How does a small protein grip a surface that is both greasy and charged? This site, on a FAD-binding domain-containing protein from Pseudomonadota, mixes tryptophans and a proline-bearing loop with arginines, so a binder has to cover hydrophobic rings without stranding the charges beside them.

The target sequence: KMPAFEWVHVQLHQQKGMISLSPPTICNSAHARDLLDSFLAKRGEGYSAHMSAPATAERGCSRLSPHIAHGSLSLRQIAQSALQASEAAPRGHWHRHLNSYVTRLWWHCYWLQVLENRPDMERRALVPEMEKLPRSMDLQRFDAWRLGRTGWPMVDACMRFLHHHGWLNFRMRAMLVTVGTHTLGLPWRPVADWLAQLFVDFEPGIHYPQIQMHSSMAASPVLRLYNPVTQARELDSKGDFVRCWVPELQQVPDSWIFLPWSMPTPARLRYGLVDGADYPLPLVQFEQAHRCVKADIAALRSSLDLQPAQEFKERAGRLAHARPKERLQRQEDAARPSQLTLF

The starting design, a 92-residue minibinder: MKRTIEEDGSRLDIDFDRRRLIIRYEDLRFTYYFEFTPEGTLLVRNSKGRLRLRMIFPKSFISRSMGTDEFLALQFESISVDMLLFTLFNFA

Structure prediction before any mutation:
């Protein structure tokens, strides 16, 4: 008998970790406790600031997610230790980071609860009609994606990093899912299954809701189609992460490191890039693919009457100058019953 | 107390006096109402009163160093605005 918020449902999912032949000492309680104590002592300082960039996220994270997944530490033990550390810490950035860490643990518990209530989420879309999105098991695209040879340097660096480390920060996980399912048009289950095999911190209650959201298998209106060039420029601005994980591009100058397919032929020859032999060209043009995906989703949702209702569209002027809370409150109070009805 | 979070074109506005969340994505606006019970349960309902989130916090997980509004702000801020909307839109 396992309480819903005090225990991780590890027994259904640990077979993949056990099959991956993880060394027993990686999962033992003493090792997990040492990692927790190291994180709480100072290694986790700046936790919120490090979560978006793949290189800094590796150093700033607690690295406990595999131990949670395998049951070496309970969420109760971690939360109690982190709360004790927070209450003992001087007010400041570290105190705030510890509280943020604890709140993420509580969302972890929530999603485990959701999976217990919806176990078919691993196999079926949350909105079954979204399975009608045009997808095809194109083996060339699937192999390019899963092996980190798409021709998009940031995508390939992230996939290779994940393959090597068994961990990747959530923003880059989202990009891998949207590239596989939306940009390349692959079915979501093979994408989910491949990623599940790679994560040492695999948790079905975390994994499948993220897959459902980022592959558009749910009712949410949000669609994030990641541009791999702008992601790289924001998160790997010097090209160090890409050059480390895609060494074929080591000699490529900074001006082309994130978009080597755009190099003129003389530059490609100078830096040793022969199309497809040294580093592939992308299989699709991502801007065109993203326009098509938006159209396909809109058409499907319109044909199924899944468009979300809304009460108002926000005007740019109101957002830009909405600073006095009292003025906004009086307006909202006067219209509150009628403004709240679009869901 | 009011809090505003903007991420990648999504916006979350939290109004603790009205116990209200407004999530904006592109032209769309979604309004939710929340309640935190003395027993430690967070309930979020849409504008029609339908329950969209039930999150139970055992007392051992609740920080004693902050007030209820600050605690709830951390809960709503600890995941992305997109994931919060996804959760409220798809589960209950």
């Amino acid at each position: 008998k396992m309480p819903a918020f005090e225990w991780v449902h590890v027994q259904l999912h640990q077979q993949k970790g056990m099959i991956s032949l993880s060394p027993p000492t990686i999962c033992n309680s003493a090792h997990a406790r040492d990692l927790l104590d190291s994180f709480l002592a100072k290694r986790g300082e700046g936790y919120s600031a490090h979560m978006s960039a793949p290189a800094t996220a590796e150093r700033g994270c607690s690295r406990l997610s595999p131990h949670i997944a395998h049951g070496s530490l309970s969420l109760r033990q971690i939360a109690q230790s982190a709360l004790q550390a927070s209450e003992a810490a001087p007010r400041g950035h570290w105190h705030r980071h510890l509280n943020s860490y604890v709140t993420r643990l509580w969302w972890h518990c929530y999603w485990l609860q959701v999976l217990e209530n919806r176990p078919d989420m691993e196999r079926r879309a949350l909105v079954p009609e979204m399975e009608k999105l045009p997808r095809s098991m194109d083996l060339q695209r699937f192999d390019a994606w899963r092996l980190g040879r798409t021709g998009w340097p940031m995508v390939d660096a992230c996939m290779r990093f994940l393959h090597h480390h068994g961990w990747l920060n959530f923003r880059m996980r989202a990009m891998l899912v949207t590239v596989g399912t939306h940009t390349l048009g692959l079915p979501w289950r093979p994408v989910a299954d491949w990623l599940a095999q790679l994560f040492v911190d695999f948790e079905p209650g975390i994994h499948y809701p993220q897959i459902q959201m980022h592959s558009s298998m749910a009712a949410s209106p949000v669609l994030r189609l990641y541009n791999p060039v702008t992601q790289a420029r924001e998160l790997d601005s010097k090209g160090d992460f890409v050059r480390c994980w895609v060494p074929e591009l080591q000699q490529v100058p900074d001006s082309w490191i994130f978009l080597p397919w755009s190099m003129p032929t003389p530059a490609r020859l100078r830096y040793g890039l022969v199309d497809g032999a040294d580093y592939p060209l992308p299989l699709v043009q991502f801007e065109q693919a993203h326009r098509c995906v938006k159209a396909d989703i809109a058409a499907l949702r319109s044909s199924l009457d899944l468009q979300p209702a809304q009460e108002f569209k926000e005007r740019a002027g109101r957002l830009a100058h909405a600073r006095p809370k009292e003025r906004l409150q009086r307006q909202e109070d006067a219209a509150r019953p009628s403004q709240l009805t679009l869901f | 107390m009011k809090r505003t979070i903007e991420e990648d074109g999504s916006r979350l506005d939290i109004d603790f006096d009205r116990r209200r969340l407004i999530i904006r994505y592109e032209d769309l606006r979604f309004t939710y109402y929340f309640e935190f019970t003395p027993e430690g349960t967070l309930l979020v309902r849409n504008s029609k009163g339908r329950l969209r989130l039930r999150m139970i916090f055992p007392k051992s997980f609740i920080s004693r160093s902050m007030g209820t509004d600050e605690f709830l702000a951390l809960q709503f801020e600890s995941i992305s605005v997109d994931m919060l909307l996804f959760t409220l839109f798809n589960f209950a």

Nothing here is measured at the bench; all structures and binding effects are computed predictions. Each mutant is made from the incumbent, the best design so far, and mutations always refer to the binder.

Do R18K, T31V and F61Y leave binding intact? Loop residue F61 rests against target R76, A79 and W106, while R18 and T31 make little or no contact. Yes, predicted binding is essentially untouched. Y61 keeps W106 and hydrogen-bonds to R76, suggesting that either ring fits. The starting design stays.

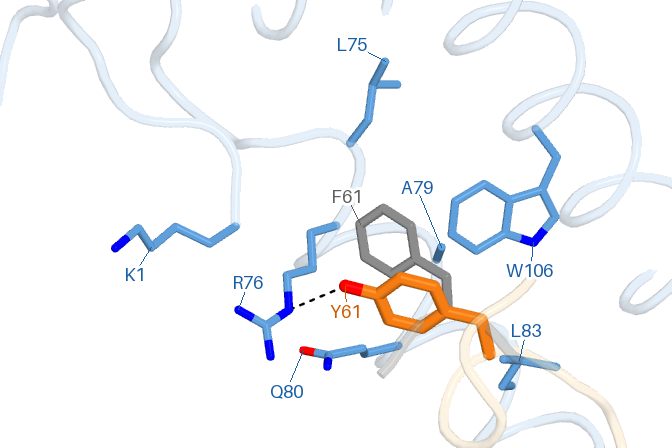
F61Y near target R76, Q80 and W106, with the old side chain gray, the new one orange and target residues blue. Each close-up shows one of several predicted models, with close polar atoms joined by dashes; the discussion ignores those that don't recur across predictions.

Do R3E, M83F and F91Y weaken binding? R3 sits near the like-charged target R96; M83, on the binder's second helix, touches target W111 and M213; and loop residue F91 covers target V114, M121 and L126. No, modelled binding looks unaffected. E3 loses contact, F83 adds target P209 and Q210, and Y91 moves to target R336. Gains and losses may cancel, and nothing is kept.

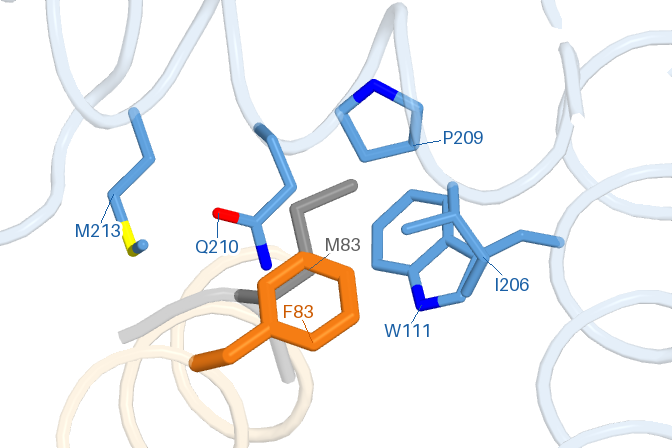
M83F among target W111, P209, Q210 and M213.

Is S47V, at a loop serine that grazes the target's C-terminus, predicted to make the design bind better? No, computed binding stays about the same. The valine meets target F312 in a shifted pose, apparently to little effect, and is dropped.

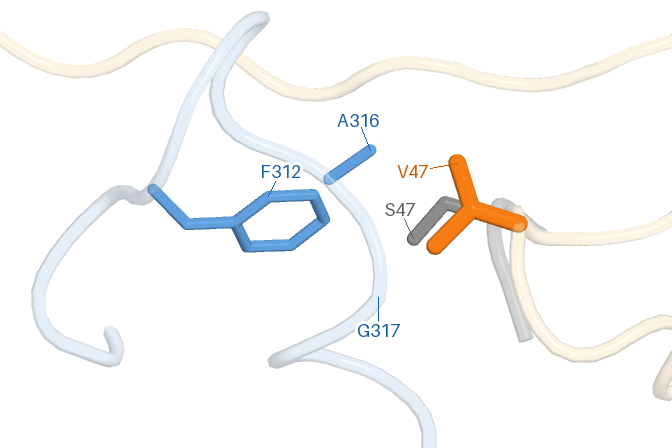
S47V near target F312, with the old binder overlaid on the new pose.

Would I regret ordering D8V, M55F and N90F? The backbone of D8 hydrogen-bonds to target R224, strand residue M55 lies across target W106, W107 and Y110, and helical N90 bonds to the backbone of target A219. Probably; predicted binding gets far worse. V8 and F55 keep their partners, while F90 trades its hydrogen bond for contact with target L126, V127 and A218. That trade may be costly, though the mutations are not tested separately.

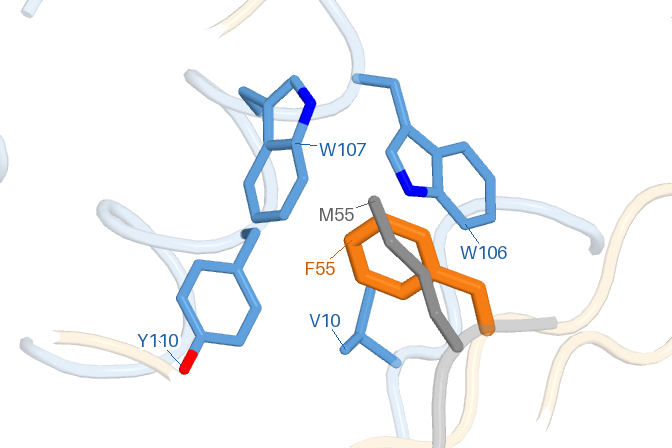
M55F against target W106, W107 and Y110.

Does F91Y alone, at the ring covering target V114, M121 and L126, leave binding intact? Yes, the prediction hardly moves. The tyrosine leaves that patch and only brushes target Y110, so the patch may be dispensable. The incumbent stands.

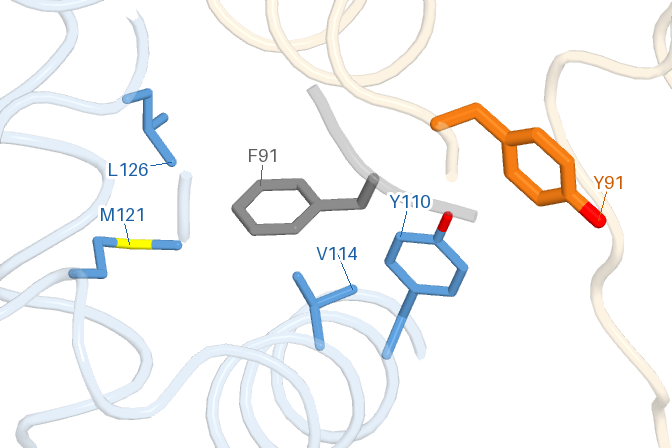
F91Y with target Y110, V114, M121 and L126.

Do Y33V, M83E and A92P weaken binding? Strand residue Y33 hydrogen-bonds to target R336, M83 leans on target W111 and M213, and A92 has no lasting contact. No, they strengthen predicted binding, and all three carry forward. E83 keeps methionine's neighbors and adds a salt bridge to target R104 and a hydrogen bond to target Q210, while V33 and P92 hold no steady contact. Glutamate plausibly helps by pairing a greasy stem with a polar tip, but its share is not isolated.

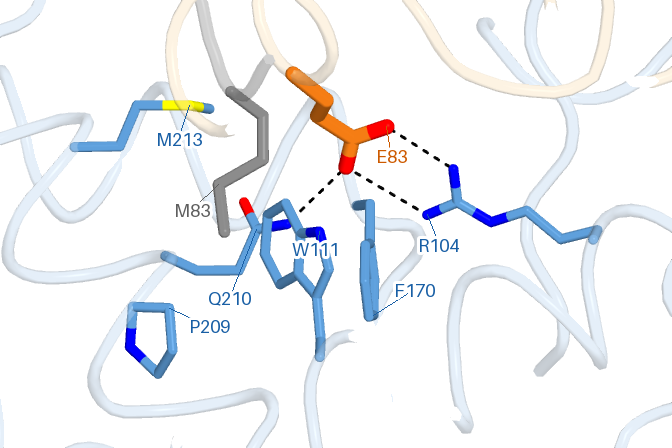
M83E among target R104, W111, Q210 and M213.

Do F61V, L84K and T87N improve modelled binding? F61 now touches target A79, L83 and W106; on the second helix, L84 skims target W107, and T87 meets target Y110 and hydrogen-bonds to W111. No, the mutant is predicted to bind far worse. V61 retains only W106, and K84 and N87 scarcely reach the target. Smaller or more polar side chains probably cover these hydrophobic surfaces poorly.

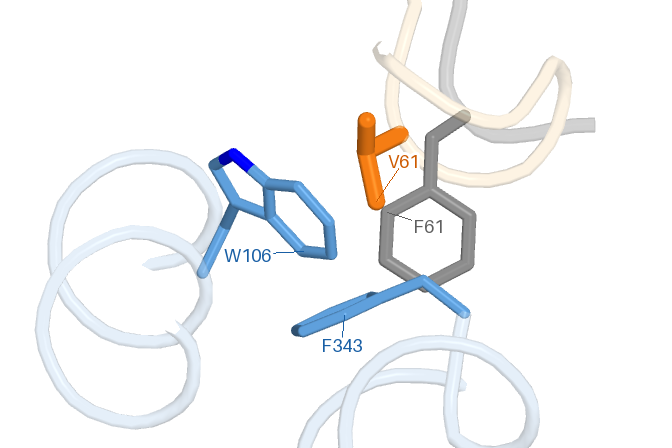
F61V near target W106 and F343, with the old binder overlaid on the new pose.

Would I regret ordering E83D, L85E and F86R? Along the second helix, E83 pairs with target R104 and Q210, L85 touches target P221, and F86 nestles among target W111, L126 and M213. Not really; computed binding is about unchanged, so the incumbent stays. D83 keeps only W111, but E85 hydrogen-bonds to target S220 and R86 to the backbone of M213. The new polar contacts may offset the lost ones.

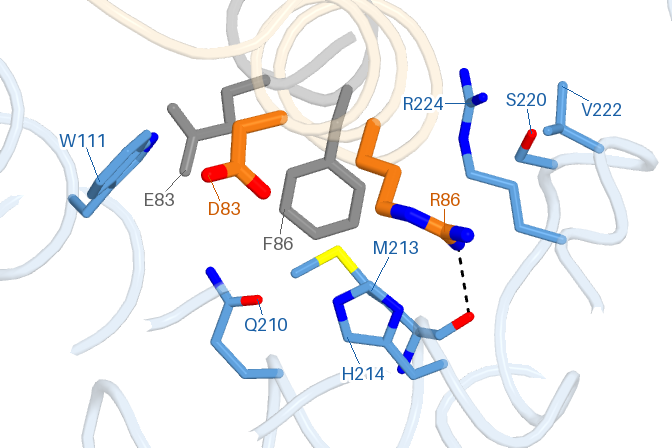
F86R and E83D with target W111, Q210, M213, H214 and R224.

Do F30L, S60V and F86L leave binding intact? Strand residue F30 sits on target P221, loop residue S60 grazes target L83, and F86 occupies the hollow by target W111 and M213. No, they badly impair predicted binding. No reliable pose emerges, so blaming the lost aromatic rings is only a guess.

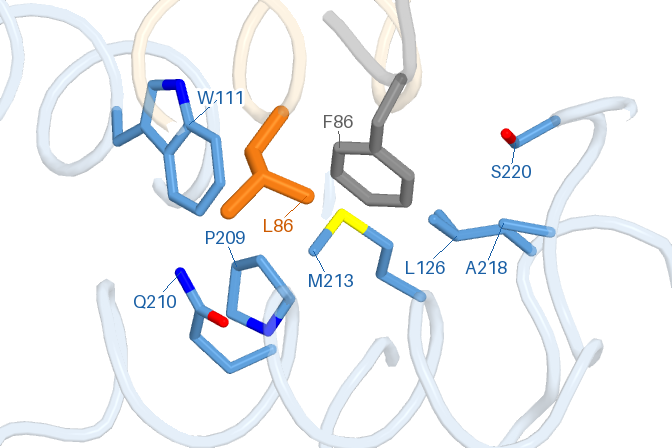
F86L overlaid on the earlier pose, among target W111, L126 and M213.

Do R29G, S80D and F86W weaken binding? Strand residue R29 and loop residue S80 lightly touch target R318 and R104, respectively, and F86 fills the same hollow. Yes, the prediction is far worse. The placement is too uncertain to read contacts from, but tryptophan might crowd the hollow, or glycine might loosen the strand.

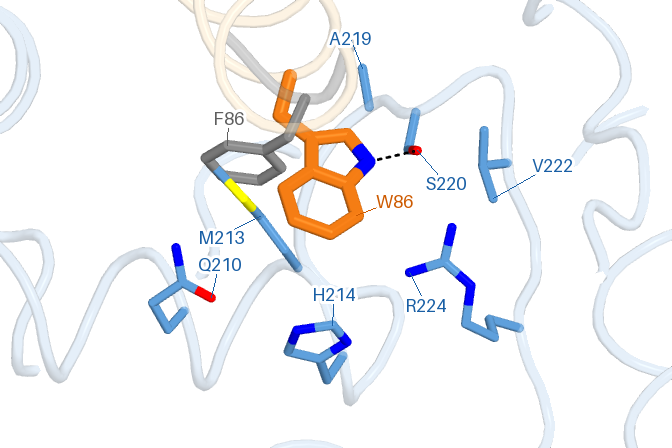
F86W near target Q210, M213, H214 and S220.

Are F30V, Y32E and L53I expected to make the design bind better? All lie on strands: F30 contacts target P221, Y32 has no steady partner, and L53 lies against target W107 and Y110. No, predicted binding falls sharply. Without a trustworthy pose, contacts cannot explain why, although a disturbed binder sheet is one possibility.

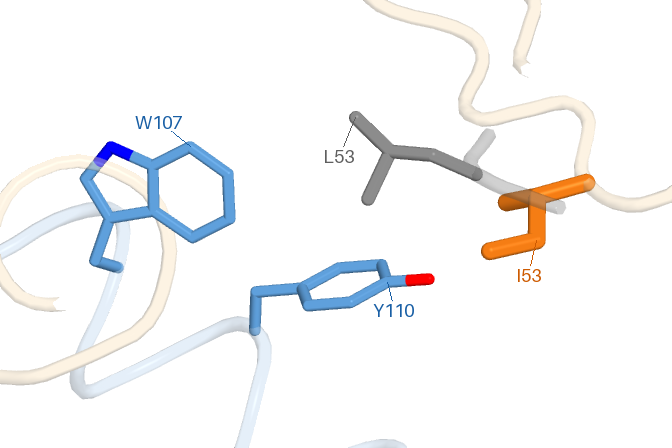
L53I overlaid on the earlier pose, beside target W107 and Y110.

Is N46Q, at a loop residue just within reach of target E311, something I'd regret ordering? Probably; modelled binding gets much worse, with no dependable pose. So faint a contact does not explain the drop. Asparagine may instead help shape the binder's loop.

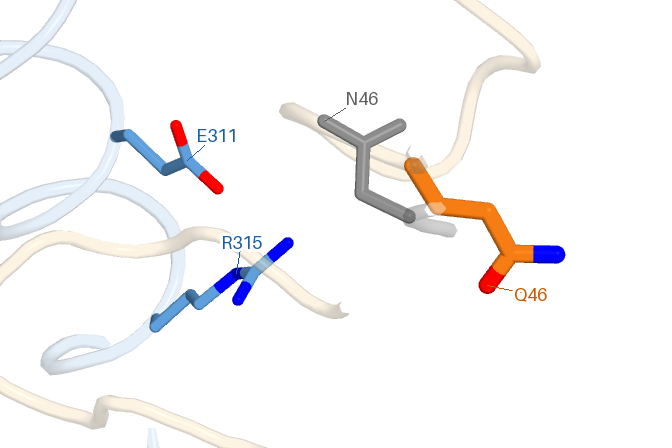
N46Q overlaid on the earlier pose, near target E311 and R315.

Does Q75L leave binding intact? Q75, on the first helix, touches target T103 and makes a backbone hydrogen bond to target W107. Yes, and it improves predicted binding, giving a new incumbent. L75 keeps both interactions and also presses against W107, while binder F71 gains contact with T103. This mutation earns the credit alone, probably because leucine suits the tryptophan's nonpolar surface better than an amide does.

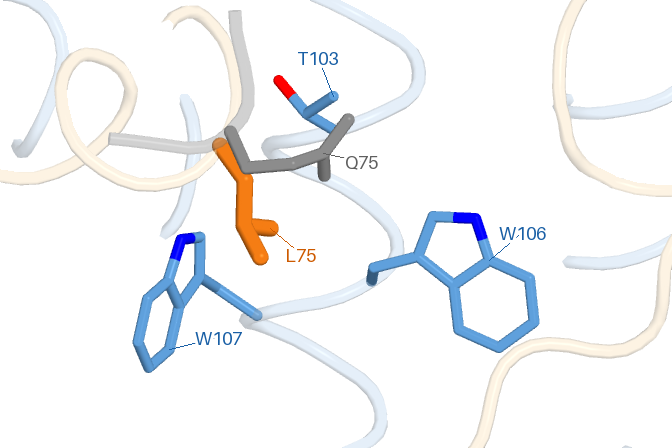
Q75L beside target T103, W106 and W107.

Do I56E, S65R and T87I weaken binding? Strand residue I56 skims target W106, loop residue S65 hydrogen-bonds to target R91 and H95, and T87 contacts target Y110 and W111. No, they strengthen computed binding, and all are kept. R65 bonds to the target backbone at S86, E87 and A89, despite the nearby positive R91. I87 gives up a hydrogen bond to lie against target W107, Y110 and W111, and E56 has no steady contact. Either the arginine's reach or the added hydrophobic cover could explain the gain.

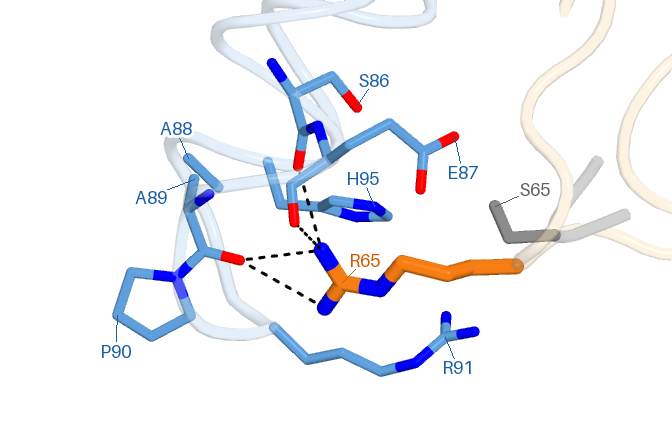
S65R near target S86, E87, A89 and R91.

Do Y25I, R64Q and F91L raise the design's predicted affinity? Strand residue Y25 covers target P221 and V222 and hydrogen-bonds to the backbone of L223; the backbone of R64 bonds to target E87; and F91 covers target V114, M121 and L126. No, modelled binding is far worse. Q64 keeps its bond, L91 retains only V114, and I25 loses its hydrogen bond, as do binder D8 and S10 with target R224. Since F91Y leaves its patch at little cost, Y25I is the likelier cause.

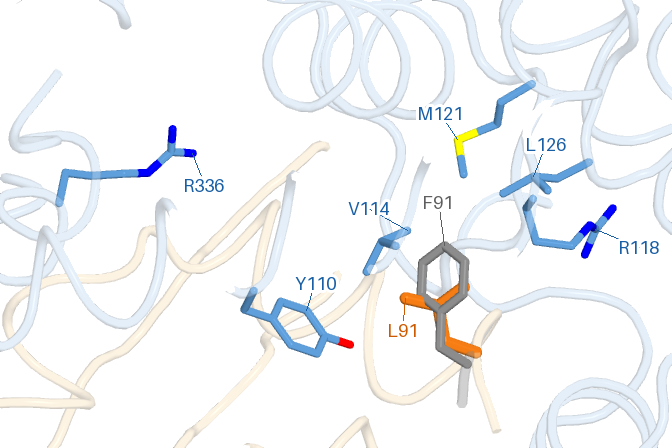
F91L with target V114, M121 and L126.

The best design carries Y33V, I56E, S65R, Q75L, M83E, T87I and A92P. It is predicted to bind far better than the start, with a confidently modelled interface.

Its sequence: MKRTIEEDGSRLDIDFDRRRLIIRYEDLRFTYVFEFTPEGTLLVRNSKGRLRLRMEFPKSFISRRMGTDEFLALLFESISVDELLFILFNFP

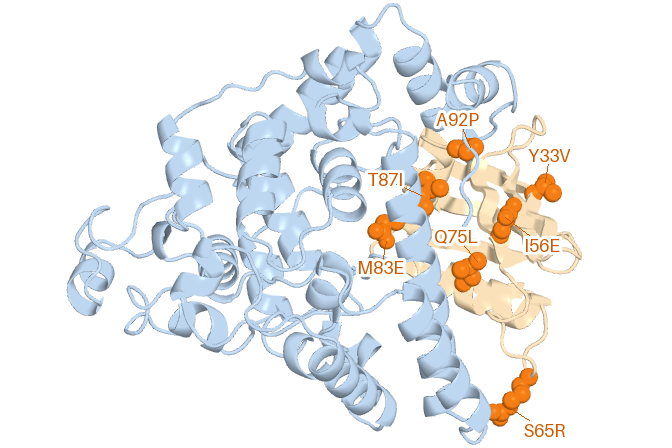
The final complex, with the target pale blue, the binder pale orange and the changed side chains as orange spheres.

The predictions favor hydrophobic cover over target W106, W107, Y110 and W111, supplied by binder L53, M55, F57, L75 and I87, with an aromatic ring at 61. Leucine at 75 has the cleanest evidence. The target's P221 loop is held by binder Y25, L28, F30, L85 and F89, while binder F86 sits by target W111 and M213.

Polar groups are favored where they find partners: binder E83 with target Q210, R65 and N90 with the target backbone, and D8, S10 and D82 with target R224. The salt bridge from E83 to target R104 is absent from the final model, so it may not be essential.

Changes to avoid include shrinking the rings at binder positions 25, 30 and 61, putting leucine or tryptophan at 86, asparagine at 87 or phenylalanine at 90, although each is tested only alongside other mutations. The predictions also favor keeping binder N46, where one added methylene is costly even though the residue hardly meets the target.